User: A tyrosine, the last of three in a row along a helix, marks this site on the photosystem I assembly protein Ycf3 from Microcystis aeruginosa. The binder is a nanobody, and both chains are numbered sequentially.

Target: MAYLNRGVLYYHQQQEPDLALSDYNQAININPREAQAYANRGVLYYYRQEREKAIRDLRQAAELFRQQGDAFYEEIMKVLRELGAV

Starting nanobody: QVQLVESGGGLVQAGGSLRLSCAASGYTFSIFGMGWYRQAPGKERELVAGIEPFSSSTYYADSVKGRFTISRDNAKNTVYLQMNSLKPEDTAVYYCAAGLLGGRGKTYWGQGTQVTVSS

Backbone model:
Amino acid sequence: MAYLNRGVLYYHQQQEPDLALSDYNQAININPREAQAYANRGVLYYYRQEREKAIRDLRQAAELFRQQGDAFYEEIMKVLRELGAV
Amino acid sequence: QVQLVESGGGLVQAGGSLRLSCAASGYTFSIFGMGWYRQAPGKERELVAGIEPFSSSTYYADSVKGRFTISRDNAKNTVYLQMNSLKPEDTAVYYCAAGLLGGRGKTYWGQGTQVTVSS
């Protein structure tokens, strides 16, 4: 949780997308079922033009959100459809 | 291909309130962090409030904390800025922005909506 929140807030403190990536990686390490961390990392990969890594993470986030009954499932599915990944 | 259209600006007396809306189209709204920037005459554009993708996490500039609230409605592809207790120094053109907050990658901008706060 602390690592996830730091990565999300990185933008107003830092110029370092690698620091945000490191925080998301650590959040996943601590809790491999933290759907938000995969979603955030997927979005970061998308902005860095790492499409396949973005799709991999967004799919993982979608599956976790689906299992949790979280409304963000539908939003991630919209993104995956637009990327041609479903 | 992302398009952002702001609305809700106008003239308001000091102490009053306004609610800005930013309707997004193009890619799925949820992939972007969303933010509101403002630019007063002769000043640089500054980030006022932001909200991350797939998250409730928000950011506020110190000058607006406690007075402004950002929110998003993913079903309507819309982000809002509720502005309360307005001051003349809040007078600016307000821009909706989509992307990583702080502009680290590609940032999409709206055309802006004028907010004028009179004493």

How are edits judged?

Advisor: All structures and effects come from comparing computed models, and none is measured. Each trial is set against the baseline, the best design so far. The starting nanobody has no reliably predicted binding position.

User: What do S30Y and I31L do in the binder's CDR1?

Advisor: They are expected to hurt, so the baseline stays. Neither design settles convincingly on the target, which leaves no contacts to explain the difference.

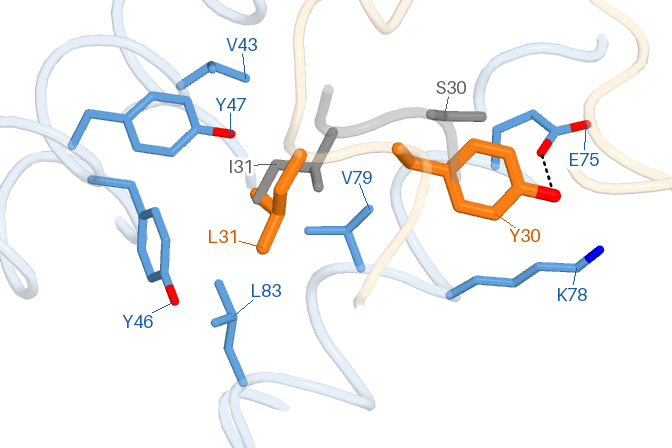
S30Y and I31L near target Y46, Y47 and V79, with old side chains gray, new ones orange and target residues blue. Each close-up shows one of several predicted models, with close polar atoms joined by dashes; the text counts only contacts that most of the models share.

User: What about F32Y in CDR1, E52Q in CDR2 and R104S in CDR3?

Advisor: Predicted affinity increases, and this becomes the baseline. A credible complex appears, with binder Y32 against target Y47, the tyrosine you describe. Binder Q52 grazes target Y24 and N40, while S104 finds no lasting partner. Aromatic packing or the removal of charges may help, but the edits cannot be separated.

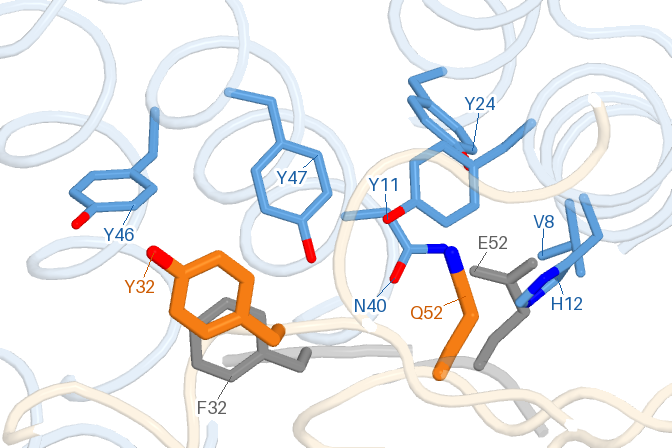
E52Q and F32Y with target Y24, N40, Y46 and Y47.

User: How do Y32A and S55F fare?

Advisor: They bring a large predicted loss and are dropped. The model can no longer place the binder reliably. Alanine removes the ring that lay against target Y47, and phenylalanine adds bulk in CDR2 where serine only brushed target Q36 and F72. Either could be responsible.

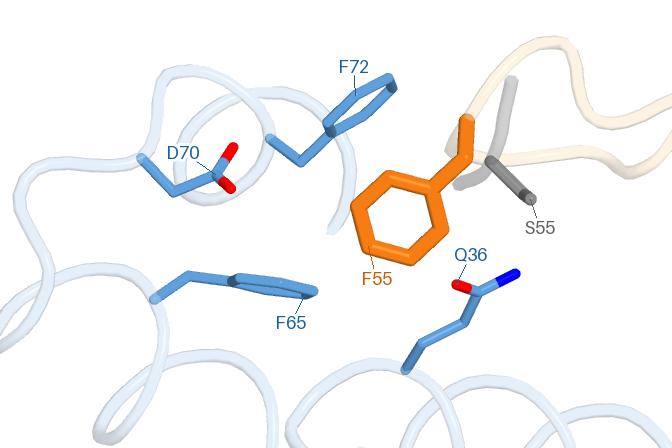
S55F with target Q36, F65, D70 and F72.

User: And I31Y, F54M and L101Y?

Advisor: The variant underperforms badly in silico, so the baseline stands. No dependable binding position remains. In the baseline, binder I31 rests on target Y46 and V79, and F54 in CDR2 nestles among target V43, E75, I76 and V79. Reshaping these hydrophobic side chains plausibly spoils the fit. Binder L101, in CDR3, had no stable contact to lose.

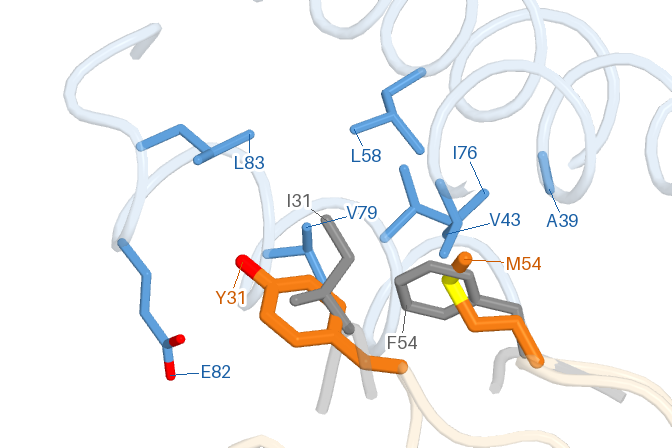
F54M and I31Y with target V43, L58, I76 and V79.

User: What happens with S30G and L100I?

Advisor: They are predicted to be beneficial, and both carry forward. In CDR3, binder L100 touched target Y47, whereas isoleucine, branched nearer the backbone, reaches Y11 as well. Binder G30 keeps serine's faint contact with target V79 but not with E75. Broader packing or a more pliable CDR1 could explain the result.

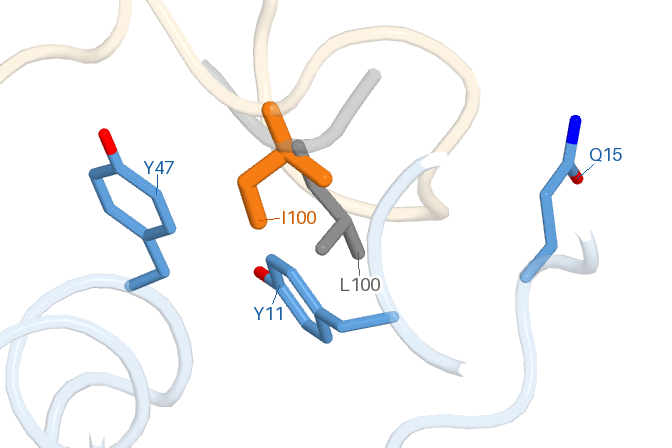
L100I with target Y11, Q15 and Y47.

User: What about G33E with S104R?

Advisor: This pair outperforms the baseline in silico and replaces it. Binder G33 offered only a backbone hydrogen bond to target Y47. Glutamate keeps that and also leans on and hydrogen-bonds to target H12, a natural partner for a carboxylate. The restored binder R104 makes no consistent contact, so E33 is the likelier contributor.

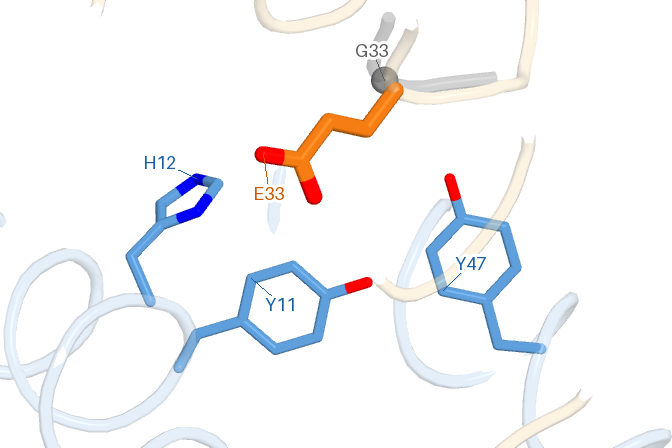
G33E with target Y11, H12 and Y47.

User: How do T28L in CDR1 and S55L in CDR2 compare?

Advisor: Predicted affinity decreases, and neither is kept. Binder T28 lay against target V79 and E82. Leucine meets Y46, E82 and L83, with a backbone hydrogen bond to E82. Binder L55 presses on target Q36, while neighbouring F54 loses its backbone hydrogen bond to that residue. The added packing may not repay the lost bond.

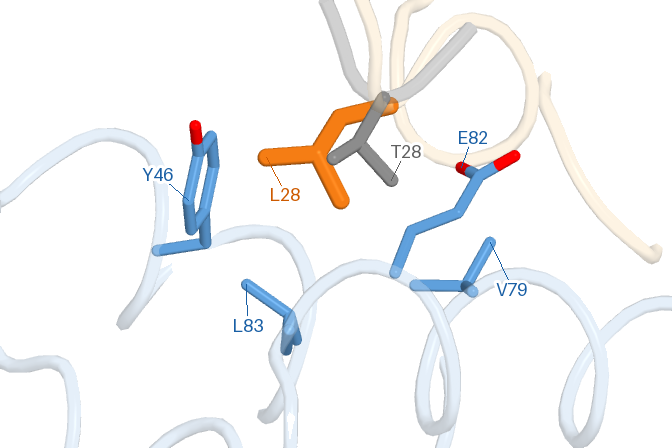
T28L with target Y46, V79, E82 and L83.

User: And T28L combined with F54Y and G103T?

Advisor: That is expected to hurt greatly, and the baseline is unchanged. The binder's placement becomes uncertain. Its F54 occupied a pocket lined by target A39, V43, L58, E75, I76 and V79, mostly nonpolar surroundings that may suit a hydroxyl poorly. Binder G103 only skimmed target Q15, but threonine could also constrain CDR3.

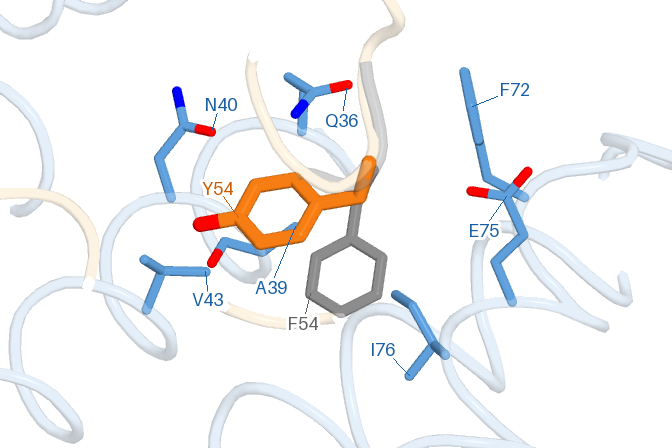
F54Y, laid onto the earlier design's pose, with target A39, V43, E75 and I76.

User: What do F54R, S55H and I100Y give?

Advisor: A large predicted loss, so all are discarded. Again there is no trustworthy complex. Arginine would have to bury a charge in the target pocket that held binder F54, which is usually costly. Binder H55 and Y100 also add bulk, the former near target Q36 and F72, the latter where isoleucine met Y11 and Y47.

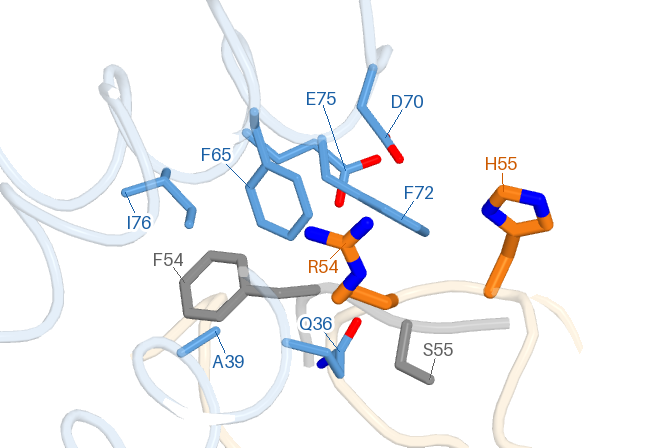
F54R and S55H, laid onto the earlier design's pose, with target Q36, A39, F72 and I76.

User: What about L101E and R104V in CDR3?

Advisor: They are expected to help, and they join the baseline. Neither old side chain held on to the target. Now binder V104 sits against target P17, Y47 and R48, and E101 lightly touches Q15. A compact, uncharged residue plausibly suits this patch better than an arginine approaching target R48.

Other contacts rearrange too. Binder Y27 gains contact with target E82, T28 hydrogen-bonds to target Y46 while leaving V79, and I100 leaves target Y47.

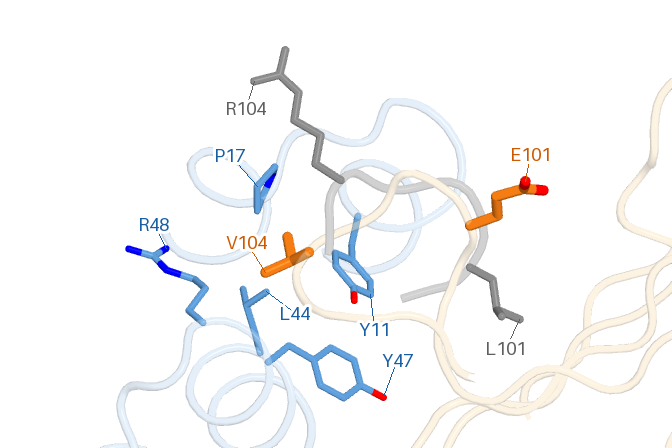
R104V and L101E, with the old binder laid onto the new pose, near target P17, Y47 and R48.

User: How does T28R with V104Y do?

Advisor: It underperforms in silico and is set aside. Binder Y104 actually touches more than valine did, adding packing on target D18 and L44 and hydrogen bonds to Y11, P17, D18 and R48. Binder R28 keeps threonine's contacts with target Y46 and L83 but brings positive charge close to target R51. Binder Q52 and Y59 pick up target V8 and Q13, while Y32 loses target Y46. The repulsion or that lost packing may outweigh the additions.

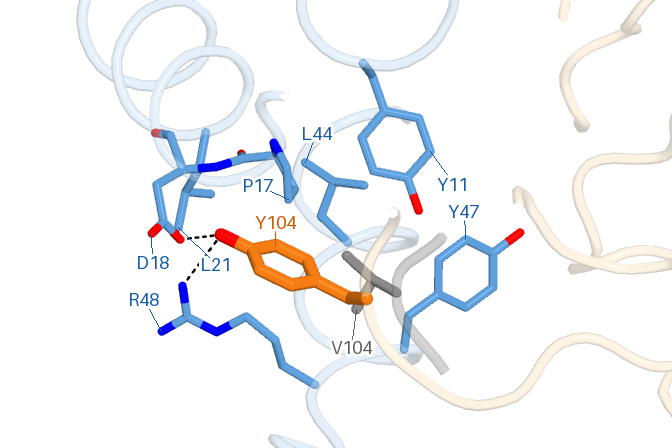
V104Y with target Y11, P17, D18, Y47 and R48.

User: And Y27R, S56P and I100T, spread across the three loops?

Advisor: Together they give a predicted gain and form the new baseline. Binder R27 retains tyrosine's packing on target E82 and adds a hydrogen bond to its backbone, placing positive charge by an acidic helix end. Binder P56 rests on target F72, which serine hardly reached, and proline often pairs well with aromatic rings. Binder T100 trades isoleucine's packing on target Y11 and H12 for glancing contacts with Y11 and Q15, so the benefit probably comes from the other edits.

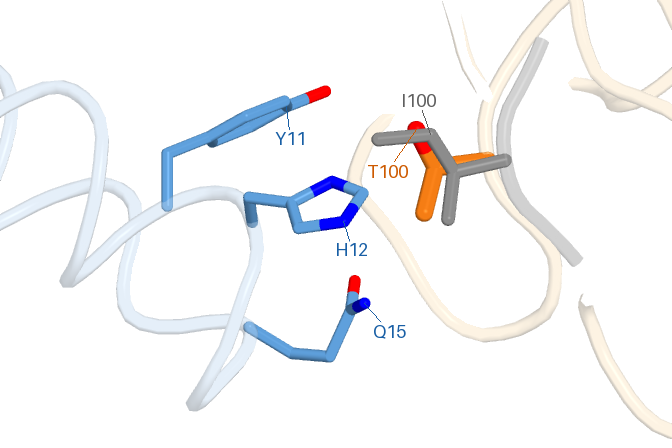
I100T with target Y11, H12 and Q15.

User: What do F54V and G102Y do?

Advisor: They are predicted to be strongly deleterious and are not adopted. The model loses any clear placement. Valine is hydrophobic but probably too short to fill the space binder F54 took among target A39, V43, I76 and V79. Tyrosine may also crowd CDR3, where binder G102 just brushed target Q15.

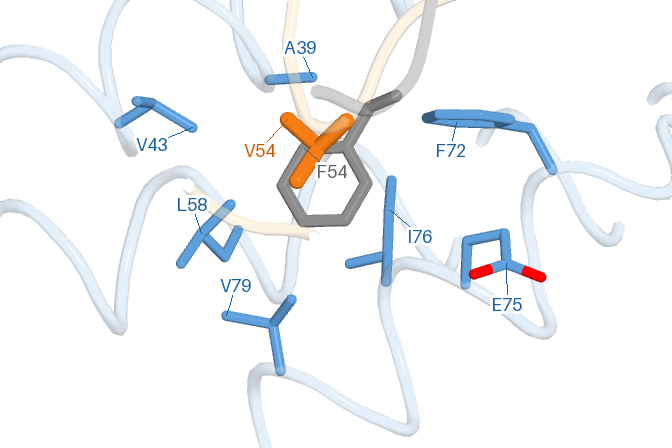
F54V with target A39, V43, I76 and V79.

User: How about Y32F, G103S and G105F?

Advisor: Predicted affinity falls, so the baseline holds. Binder F105 spreads over target Q14, P17, L44, Y47 and R48, where glycine only grazed Y47. However, binder V104 loses Y47 and R48, so the ring seems partly to displace existing packing. Binder S103 swaps glycine's backbone hydrogen bond to target Q15 for bonds to Q14, and F32 keeps target Y47 but loses Y46.

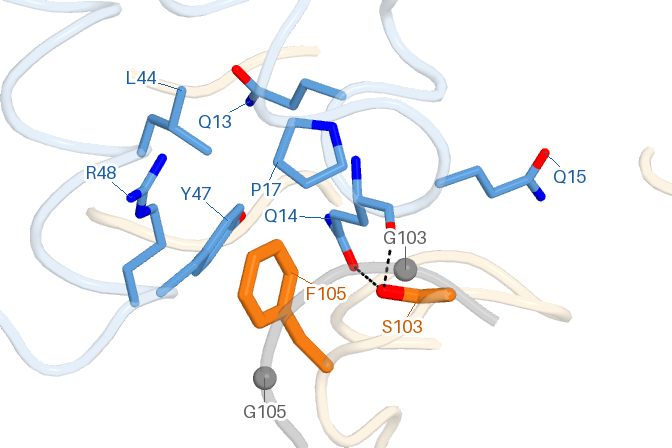
G105F and G103S with target Q14, Q15, P17, Y47 and R48.

User: And I31L, Y59Q and G102N?

Advisor: These are expected to hurt substantially and are left out. Binder L31 keeps isoleucine's partners, target V43, Y46, Y47 and V79. In CDR2, Q59 gives up tyrosine's packing on target H12, although binder Q52 gains a hydrogen bond there. Binder N102 engages target Y11 and Q15 more than glycine did. Meanwhile binder R27 loses its bond to target E82, and Y32 loses target Y46. These losses may matter, but they do not clearly account for so large a drop.

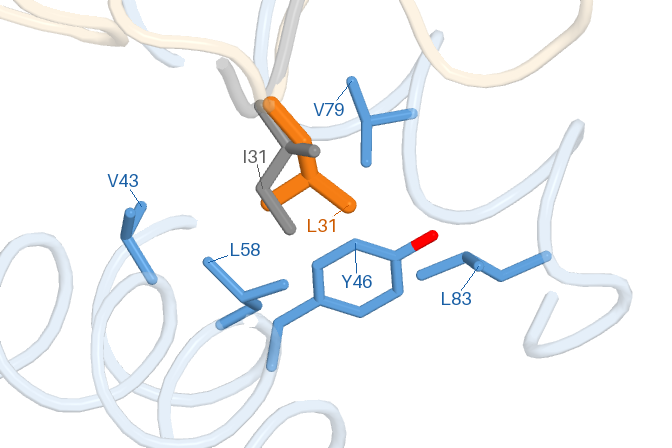
I31L with target V43, Y46, V79 and L83.

User: What about Y32F with E33A?

Advisor: The variant falls far short of the baseline in silico and is dropped. Binder A33 preserves the backbone hydrogen bond to target Y47 but cannot make glutamate's bond to H12. Binder F32 only skims target Y47, where tyrosine lay against both Y46 and Y47. Both edits remove polar groups and thin the contacts, so either or both may contribute.

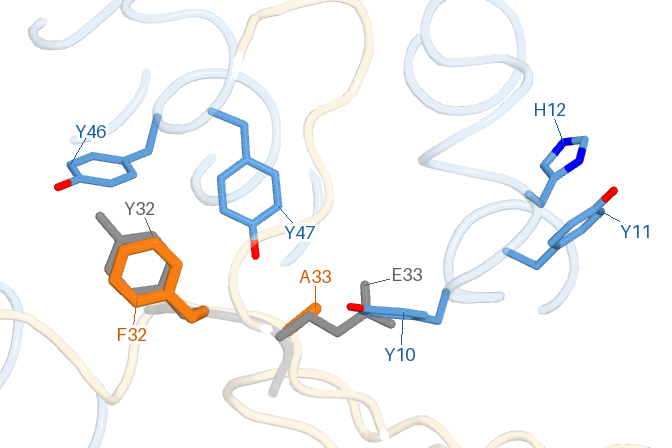
E33A and Y32F with target H12, Y46 and Y47.

User: What if R27Y and G30S restore those starting residues?

Advisor: Predicted affinity decreases sharply, so R27 and G30 stay. The binder shifts on the target. Its Y27 lacks arginine's hydrogen bond to the backbone of target E82 and scarcely reaches that residue. Binder S30 brushes target E75 and K78 as well as V79. This fits the idea that arginine secures the helix end while glycine lets CDR1 sit close, though neither is isolated.

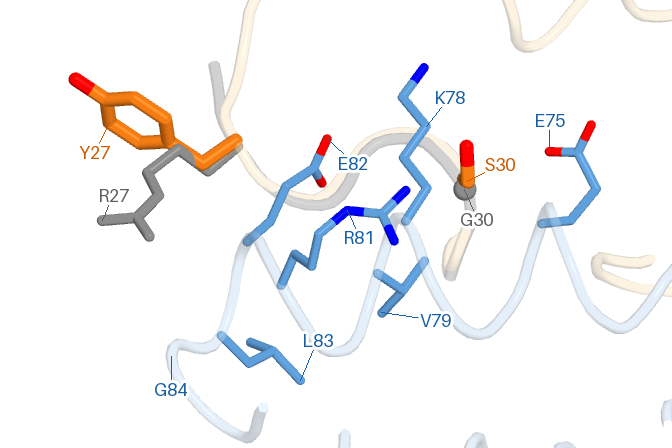
R27Y and G30S with target E75, K78, V79 and E82.

User: And Y32F with F54Y?

Advisor: The result is a large predicted loss, and the baseline remains. The binder moves, with Y54 leaving phenylalanine's pocket to lie against target Q36, F65, D70 and F72 and hydrogen-bond to D70. Its hydroxyl may favor a polar partner over burial. Binder F32 adds target V43 and V79, and I31 gains target L58 and F72. But binder R27 exchanges its bond to target E82 for one to Y46, and T28 loses target Y46 and L83.

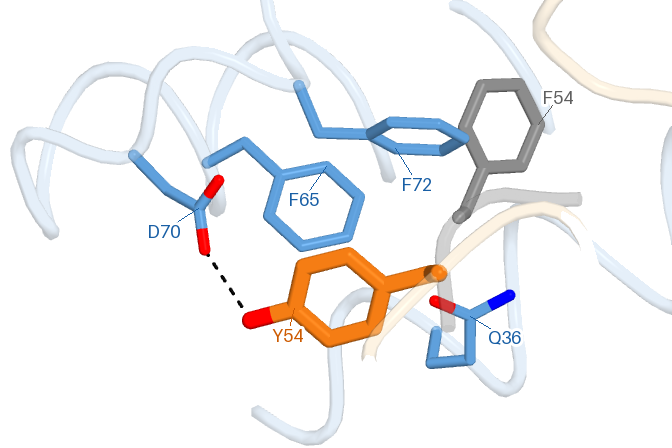
F54Y, with the old binder laid onto the new pose, near target Q36, F65, D70 and F72.

User: Which design is best overall?

Advisor: The baseline established by Y27R, S56P and I100T. It also carries S30G, F32Y, G33E, E52Q, L101E and R104V. It far outperforms the start in silico, and its interface is predicted with confidence.

Final nanobody: QVQLVESGGGLVQAGGSLRLSCAASGRTFGIYEMGWYRQAPGKERELVAGIQPFSPSTYYADSVKGRFTISRDNAKNTVYLQMNSLKPEDTAVYYCAAGTEGGVGKTYWGQGTQVTVSS

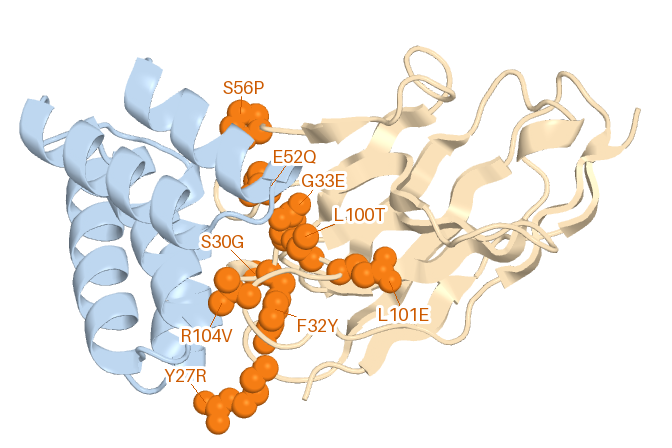
The whole final complex, with the target pale blue, the binder pale orange and side chains that differ from the start as orange spheres.

User: So what does this target want from a binder?

Advisor: The predictions favor phenylalanine at binder 54, in the pocket formed by target A39, V43, E75, I76 and V79, with a backbone hydrogen bond to Q36. Every replacement accompanies a large predicted loss, though always alongside other edits.

Around target Y46 and Y47, they favor hydrophobic I31 and aromatic Y32 on the binder, with backbone bonds from binder 31 and 33 to Y47. Binder E33 supplies a hydrogen bond to target H12, and Y59 a ring against it. Binder R27 and the small, polar T28 hold target E82 and Y46, with glycine at 30.

At the edges, binder P56 covers target F72, compact V104 covers target P17, Y47 and R48, and G103 bonds to target Q15. Framework N74 and N77, never varied, hydrogen-bond to target E75 and K78.

The predictions argue against shrinking binder 54 or making it polar, adding bulk at 55, bringing positive charge near target R51, and enlarging the CDR3 glycines. Extra contacts repeatedly fail to help when established ones are lost.